Side-chain replacements in a minibinder against an Azospirillaceae antitoxin domain protein

The target is an antitoxin Xre/MbcA/ParS-like toxin-binding domain-containing protein from Azospirillaceae.

Target sequence: MQVQEIVNVMGGRATFGRTVATPMDLQRRIGEGVAVDALDRVARHVYADPAARRILMNRIVPEGTLKRRLREGRLTPAEGERTARVANVIAHAEYVWRNVEDARQWLTTPHPEFADRAPIEVAVDEFGARHVEDILDAILHGLPA

Starting sequence of the 77-residue minibinder: MNVEELKIYYEIMAERLKGRNEKILKELEENYEKLEKAEDEETKYRYFLKTAYTIFDGMRAGKVFDEVVEEARRRAQ

Computed backbone of the complex, before any changes:
């Protein structure tokens, strides 16, 4: 996805404090420590329910560690990378479905293709995110030949 | 995939889902009906995509992907 769409899911200027326009800009911000708010912004992009948001956040940053990050204000580079990976999948789903509610429903509905897990749960892992994106591309281009 | 191909897949999957997975069947029929009634390009895109995905979901759930694709090709001739 375009970096701007990923950055928007993560909270844009409110989270980054500046314009993040290129892949290298985003990589730099992740390496420096993205504001912990980016994690909450990603969760809010998918779920209205606070309990569901917390569950997603904990897939990226386990609860004990998350409490520390909330006090510190910043994610580690690895945590920021996982957050951006999930944000990319969200942006990709929104691009394909061209409707935020349809994208959210798809992202949060368990499917046999993902071992009865929702796409958003699988997207935290690098190979899981690639699989989710492959399915989104297949949907965009119609049924496989 | 075009609307004519989608209709063929729709018919095949609706037949296969009847009596086997009524939840997916209802979703498929609702999405296809909304596609048929759509008057603007945005709504057509939305329900074309939702219908196509519901067909895919049905094929995966039933593990009948190859069979459905073969039947669709036969009906298109």
């Amino acid at each position: 996805m375009q970096v701007q769409e990923i950055v928007n899911v993560m909270g844009g200027r409110a989270t980054f404090g500046r314009t993040v326009a290129t892949p290298m800009d985003l990589q730099r911000r992740i390496g420096e420590g993205v504001a912990v708010d980016a994690l909450d912004r990603v969760a809010r992009h998918v779920y209205a329910d606070p309990a569901a948001r917390r569950i997603l956040m904990n897939r990226i940053v386990p609860e004990g560690t998350l409490k520390r990050r909330l006090r510190e204000g910043r994610l580690t580079p690895a945590e920021g990378e996982r957050t951006a990976r999930v944000a990319n999948v969200i942006a990709h789903a929104e691009y394909v479905w061209r409707n935020v509610e349809d994208a959210r429903q798809w992202l949060t509905t368990p499917h046999p293709e993902f071992a009865d897990r929702a796409p958003i749960e699988v997207a935290v892992d690098e190979f899981g995110a690639r699989h989710v994106e492959d399915i989104l591309d297949a949907i965009l281009h119609g049924l496989p030949a | 995939m075009n609307v004519e191909e989608l209709k063929i897949y729709y018919e095949i999957m609706a037949e296969r889902l009847k009596g086997r997975n009524e939840k997916i069947l209802k979703e498929l029929e609702e999405n296809y009906e909304k596609l048929e009634k759509a008057e603007d390009e945005e709504t057509k895109y939305r329900y074309f995509l939702k219908t196509a995905y519901t067909i895919f979901d049905g094929m995966r759930a039933g593990k009948v992907f190859d069979e459905v694709v073969e039947e669709a090709r036969r009906r298109a001739q």

All structures and binding outcomes described here are computed predictions, and none has been measured in the laboratory.

1. The first variant carries L49E in helix 3 of the binder, where Leu49 rests against the target's Val96, Trp97 and Ile139. It ranks worse than the starting design, which remains the incumbent. No reliable bound arrangement is predicted, probably because a charged carboxylate is costly to bury among nonpolar side chains.

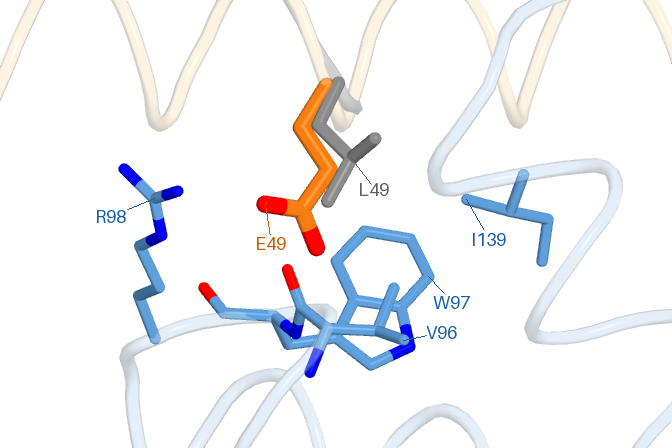
L49E overlaid on the earlier design's pose, with the old side chain in gray, the new one in orange, and target residues Val96, Trp97, Arg98 and Ile139 in blue. These views use one predicted model apiece and draw its polar contacts as dashes; some don't hold up in repeat predictions, and the text doesn't count them.

2. R46G replaces a helix 3 arginine that lies against the target's Asp102 and forms a salt bridge with it. Predicted affinity falls, and the variant cannot be placed on the target with confidence. Loss of the charge pair is a plausible cause, although glycine may also loosen the helix.

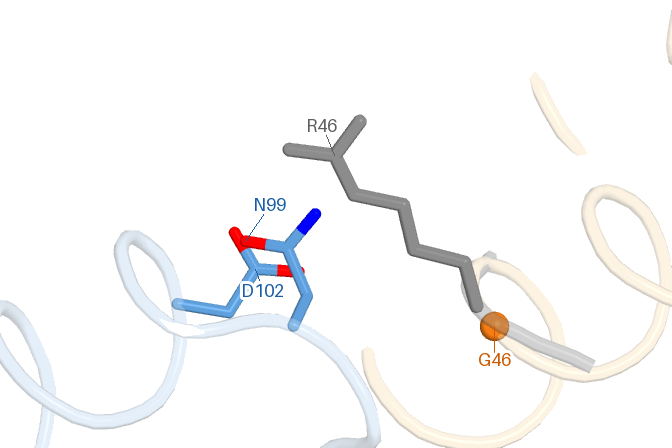
R46G overlaid on the earlier design's pose, beside target residues Asn99 and Asp102.

3. Y53D alters another helix 3 residue, a tyrosine that touches the target's Trp97, Trp106, His111 and Ile139 and hydrogen-bonds to Trp106 and His111. The variant ranks worse than the incumbent. Its binding geometry is uncertain, but this largely aromatic and aliphatic site probably offers too little compensation for stripping water from an aspartate.

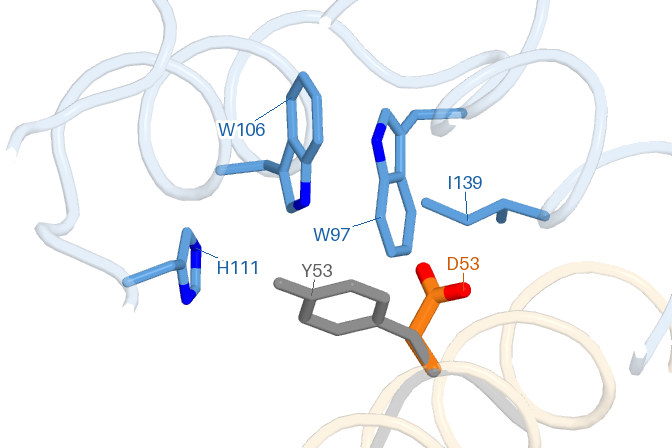
Y53D overlaid on the earlier design's pose, among target residues Trp97, Trp106, His111 and Ile139.

4. The replacement M59W enlarges a helix 3 side chain that only grazes the target's Leu143. The ranking is essentially unchanged, and the incumbent stays. Trp59 finds no lasting contact with the target, which suggests that the extra nonpolar surface lies where it cannot be used.

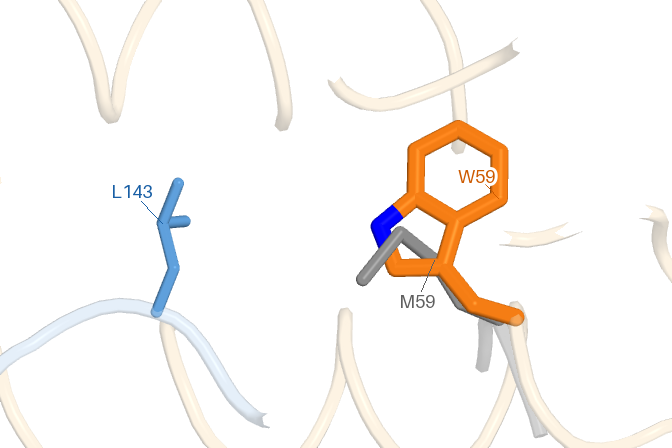
M59W with target residue Leu143.

5. R46N puts a neutral amide in place of the binder arginine that pairs with the target's Asp102. Predicted affinity falls, and no dependable pose emerges. Asparagine and glycine both lack the reach and positive charge of arginine, so the missing salt bridge is the simplest shared explanation, though neither residue favors a helix.

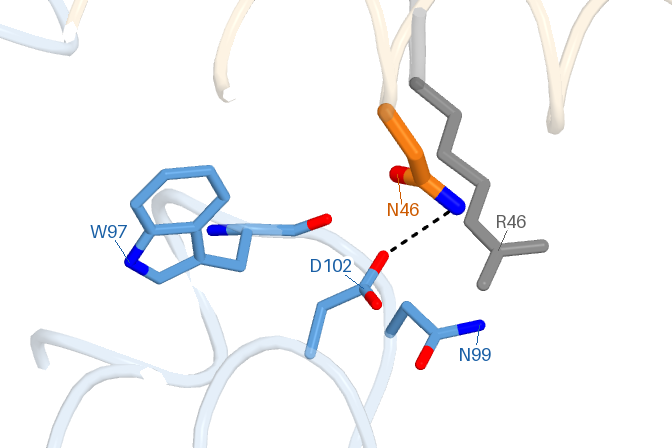
R46N with target residues Trp97, Asn99 and Asp102.

6. Y53S removes the binder ring that sits among the target's Trp97, Trp106, His111 and Ile139, leaving a hydroxyl close to the backbone. This variant ranks far better and becomes the incumbent. Ser53 still touches Trp97 and hydrogen-bonds to Trp106. Elsewhere, binder Phe56 gains contact with target Ala138, binder Asp57 meets target Pro112, and binder Met1 forms a backbone-to-backbone hydrogen bond with target His141. A small, uncharged residue apparently lets the binder settle more closely, so the tyrosine may have been an obstruction despite its own contacts.

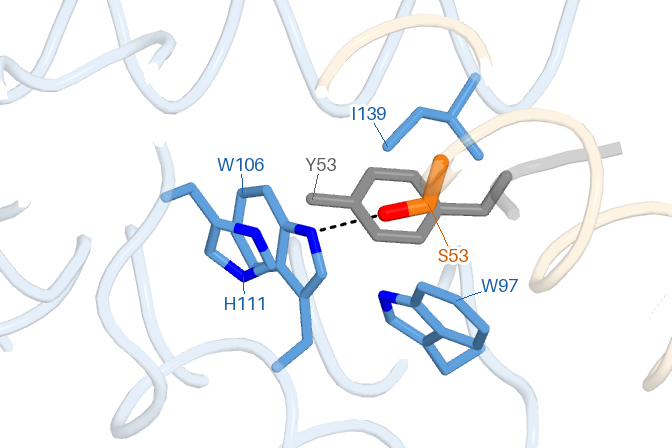
Y53S with target residues Trp97, Trp106, His111 and Ile139.

7. Y45A and L49I are made together in helix 3. In the incumbent, Tyr45 lies along the target's Arg98 and hydrogen-bonds to it and to the Val96 backbone, while Leu49 covers target Val96, Trp97 and Ile139. Predicted affinity falls sharply, and the modelled complex is too uncertain to assign contacts. Alanine probably cannot reach Arg98, and the β-branched isoleucine may fit poorly where leucine sat, but the two effects cannot be separated.

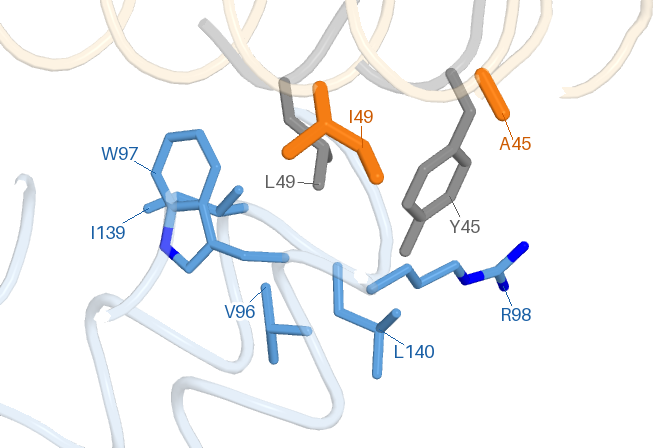
Y45A and L49I with target residues Val96, Trp97, Arg98, Ile139 and Leu140.

8. D57E lengthens a helix 3 aspartate that hydrogen-bonds to the target's His111, touches His111 and Pro112, and lies near the similarly charged Glu113. Predicted affinity holds about level, so the incumbent is retained. Glu57 keeps the hydrogen bond, the Pro112 contact and the proximity to Glu113, although binder Ser53 loses its bond to target Trp106. Either carboxylate seems able to serve this target loop.

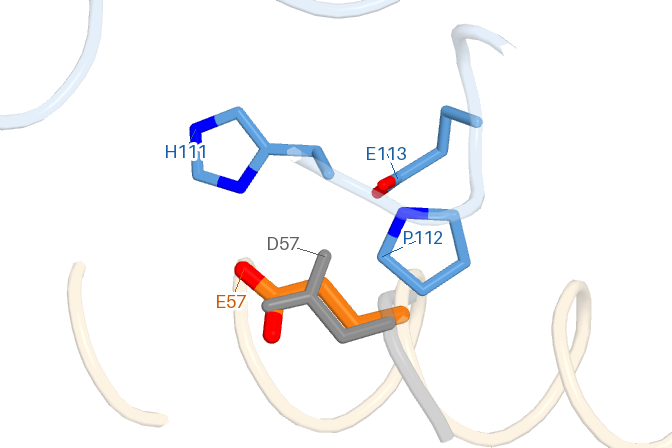
D57E with target residues His111, Pro112 and Glu113.

9. The next variant combines K50H and A61S in helix 3. Lys50 leans on the target's Trp97 and forms a salt bridge with Asp102, and Ala61 touches the target's Pro112. The pair ranks far worse. His50 contacts Trp97 and Asp102, with a hydrogen bond in place of the salt bridge, and Ser61 stays against Pro112. These modest differences do not explain so large a drop, and neither replacement can be blamed individually.

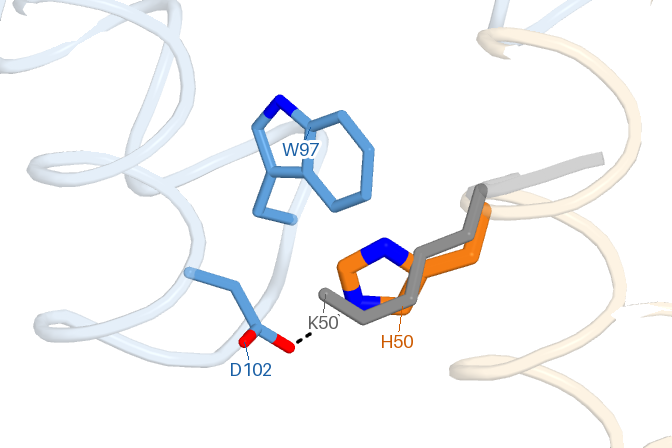
K50H with target residues Trp97 and Asp102.

10. Y45L exchanges the binder tyrosine that engages the target's Arg98 and Val96 backbone for a shorter, branched side chain. The result ranks worse than the incumbent. Leu45 makes only glancing contact with Arg98 and has no hydroxyl to offer, and binder Leu49 loses its contact with target Val96. Position 45 may therefore help to seat the neighboring turn of the helix.

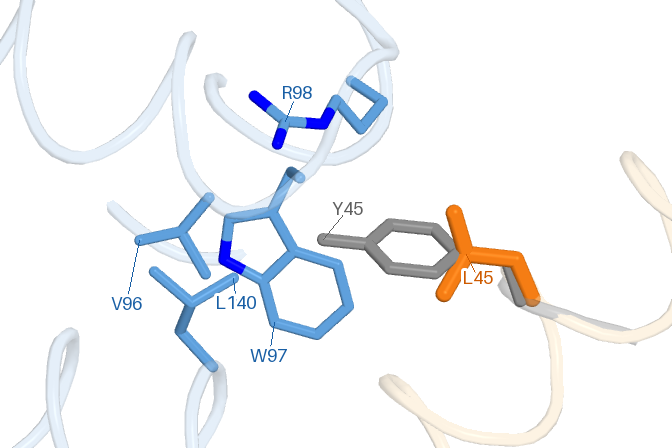
Y45L with target residues Val96, Trp97, Arg98 and Leu140.

11. S53N replaces the binder serine that touches the target's Trp97 and hydrogen-bonds to Trp106. Predicted affinity falls, and serine is kept. Asn53 preserves those interactions and also reaches target Ile139, so the contacts alone do not account for the result. Taken with tyrosine and aspartate, it suggests that the site prefers a very small neutral residue.

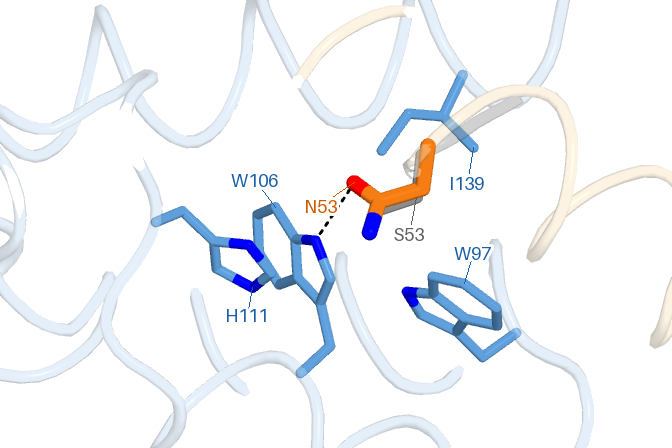
S53N with target residues Trp97, Trp106, His111 and Ile139.

12. In R60Y, an aromatic ring replaces a helix 3 arginine that rests on the target's Pro112 and Glu113. Predicted affinity rises greatly, and the new incumbent carries both Y53S and R60Y. Tyr60 retains these neighbors and adds target Ile135. The ring probably bridges the target's loop and adjacent helix with a broader, more rigid nonpolar surface. Arg60 forms a salt bridge with Glu113 in the starting design but not after Y53S, so its charge may be contributing little by this stage.

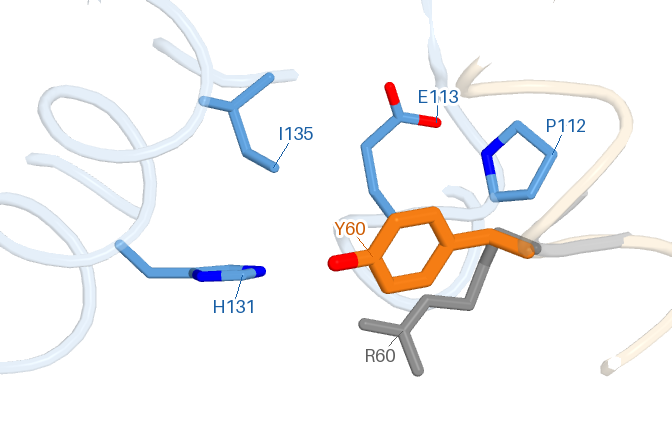
R60Y with target residues Pro112, Glu113, His131 and Ile135.

13. Y9M and Y45D change two binder tyrosines: Tyr9 in helix 1 touches the target's Leu143, and Tyr45 engages its Arg98 and Val96 backbone. The variant ranks worse. Met9 maintains the Leu143 contact, whereas Asp45 scarcely reaches Arg98. Binder Leu49 again parts from Val96, although binder Ser53 gains target Ile139. The resemblance to Y45L points toward position 45, where an opposite charge seems no substitute for lying along Arg98, but a contribution from Y9M cannot be excluded.

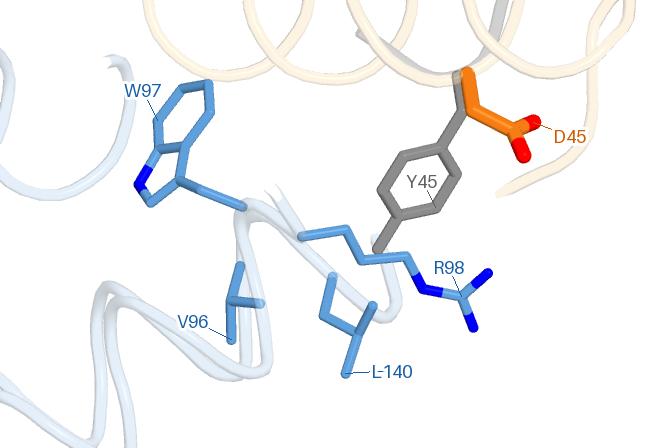
Y45D with target residues Val96, Trp97, Arg98 and Leu140.

14. E5N and L6V alter adjacent helix 1 residues, neither of which has a persistent contact with the target. Together they rank better, and both pass into the incumbent. Asn5 hydrogen-bonds to the backbone of target Gly142, Leu143 and Pro144 and touches Ala145, while Val6 sits against Gly142. Binder Ala52 gains contact with target Ile139 and Leu143, and binder Ser53 with Ile139. Binder Lys50 gives up its salt bridge to target Asp102, and binder Phe65 leaves Pro144. An amide can both donate and accept hydrogen bonds, which plausibly suits the backbone of the target's tail, but the credit belongs to the pair.

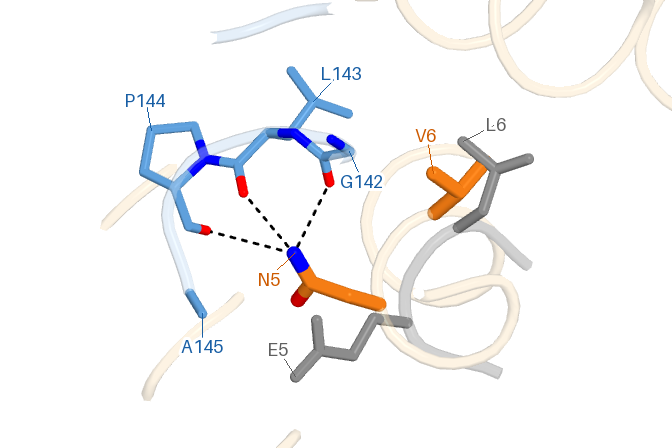
E5N and L6V with target residues Gly142, Leu143, Pro144 and Ala145.

15. Y45M puts a flexible, unbranched side chain in place of the binder tyrosine that lies on the target's Arg98 and bonds to it and to the Val96 backbone. There is no appreciable change in rank, and tyrosine stays. Met45 keeps the packing against Arg98 without the hydrogen bonds. Binder Lys50 regains its salt bridge and the backbone of binder Asp57 bonds to target Glu113, while binder Asn5, Val6 and Phe48 lose their contacts with target Gly142. Comparison with leucine and aspartate suggests that reaching Arg98 matters more than the hydroxyl, although the shifts elsewhere may mask a cost.

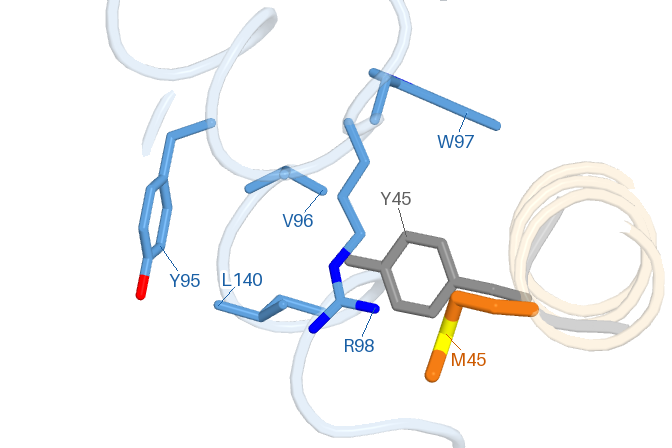
Y45M with target residues Tyr95, Val96, Trp97, Arg98 and Leu140.

16. F56L trims a helix 3 residue whose ring contacts the target's Ile135, Ala138, Ile139 and Leu143. Predicted affinity rises, making this variant the incumbent. Leu56 keeps Ile139 and Leu143 and exchanges the others for target Glu113, while binder Tyr60 now also reaches target His131. The smaller side chain may preserve the useful hydrophobic contact while giving the tyrosine, one helical turn away, room to fit.

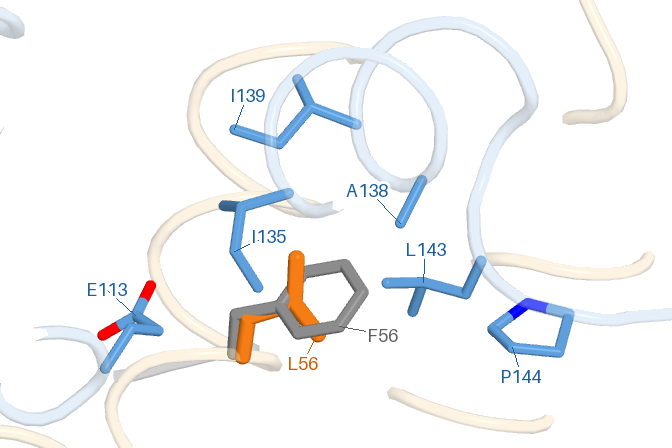
F56L with target residues Glu113, Ile135, Ala138, Ile139, Leu143 and Pro144.

17. D57L substitutes a nonpolar side chain for the binder aspartate that hydrogen-bonds to the target's His111, touches Pro112 and sits near the negative charge of Glu113. It ranks far worse than the incumbent. Leu57 contacts target His111, Glu113, Phe114 and Ile135, while binder Leu56 gains target Ala138 and binder Ala61 gains Glu113. However, the hydrogen bond to His111 is gone, binder Ala52 leaves target Ile139 and Leu143, and binder Asn5 leaves target Ala145. Since glutamate keeps that bond and is tolerated, the polar link probably positions the helix in a way that added packing cannot.

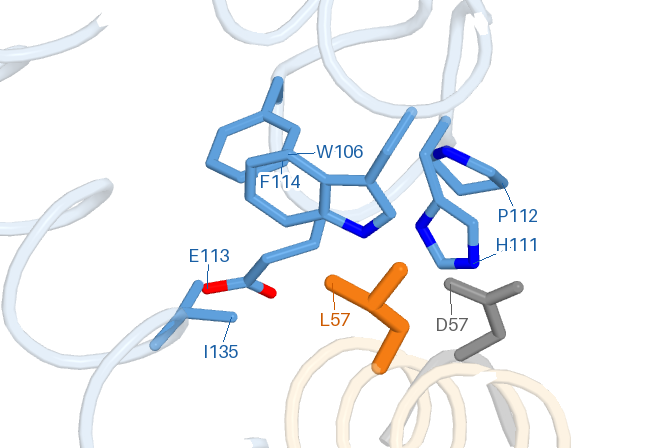
D57L with target residues Trp106, His111, Pro112, Glu113, Phe114 and Ile135.

The best design overall is variant 16, which carries E5N, L6V, Y53S, F56L and R60Y. It ranks far better than the starting design, and its interface is predicted with confidence.

Final sequence: MNVENVKIYYEIMAERLKGRNEKILKELEENYEKLEKAEDEETKYRYFLKTASTILDGMYAGKVFDEVVEEARRRAQ

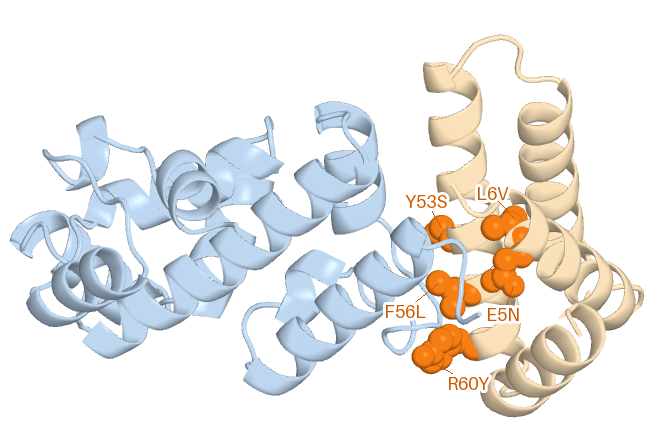
The whole final complex, with the target in pale blue, the binder in pale orange, and the side chains that differ from the start as orange spheres.

Against this target, the predictions favor an interface carried by binder helix 3, with side chains of modest size at its center. Leucine at 49 covers the target's Val96, Trp97 and Ile139, serine at 53 fits beside its Trp97 and Trp106, and leucine at 56 meets its Ile139 and Leu143. Larger residues are favored on either side: tyrosine or methionine at 45 to lie along target Arg98, and tyrosine at 60 to span from target Pro112 to His131 and Ile135.

The favored polar residues are arginine at 46, opposite target Asp102, and aspartate or glutamate at 57, bonded to target His111. In helix 1, the pair Asn5 and Val6 joins Tyr9 in holding the target's tail from Gly142 to Ala145.

The predictions disfavor negative charge at binder positions 49 and 53, bulk at 53, short neutral residues at 46, side chains that fall short of Arg98 at 45, and the combination of His50 with Ser61. They also weigh against trading the carboxylate at 57 for leucine, even though the leucine touches more of the target.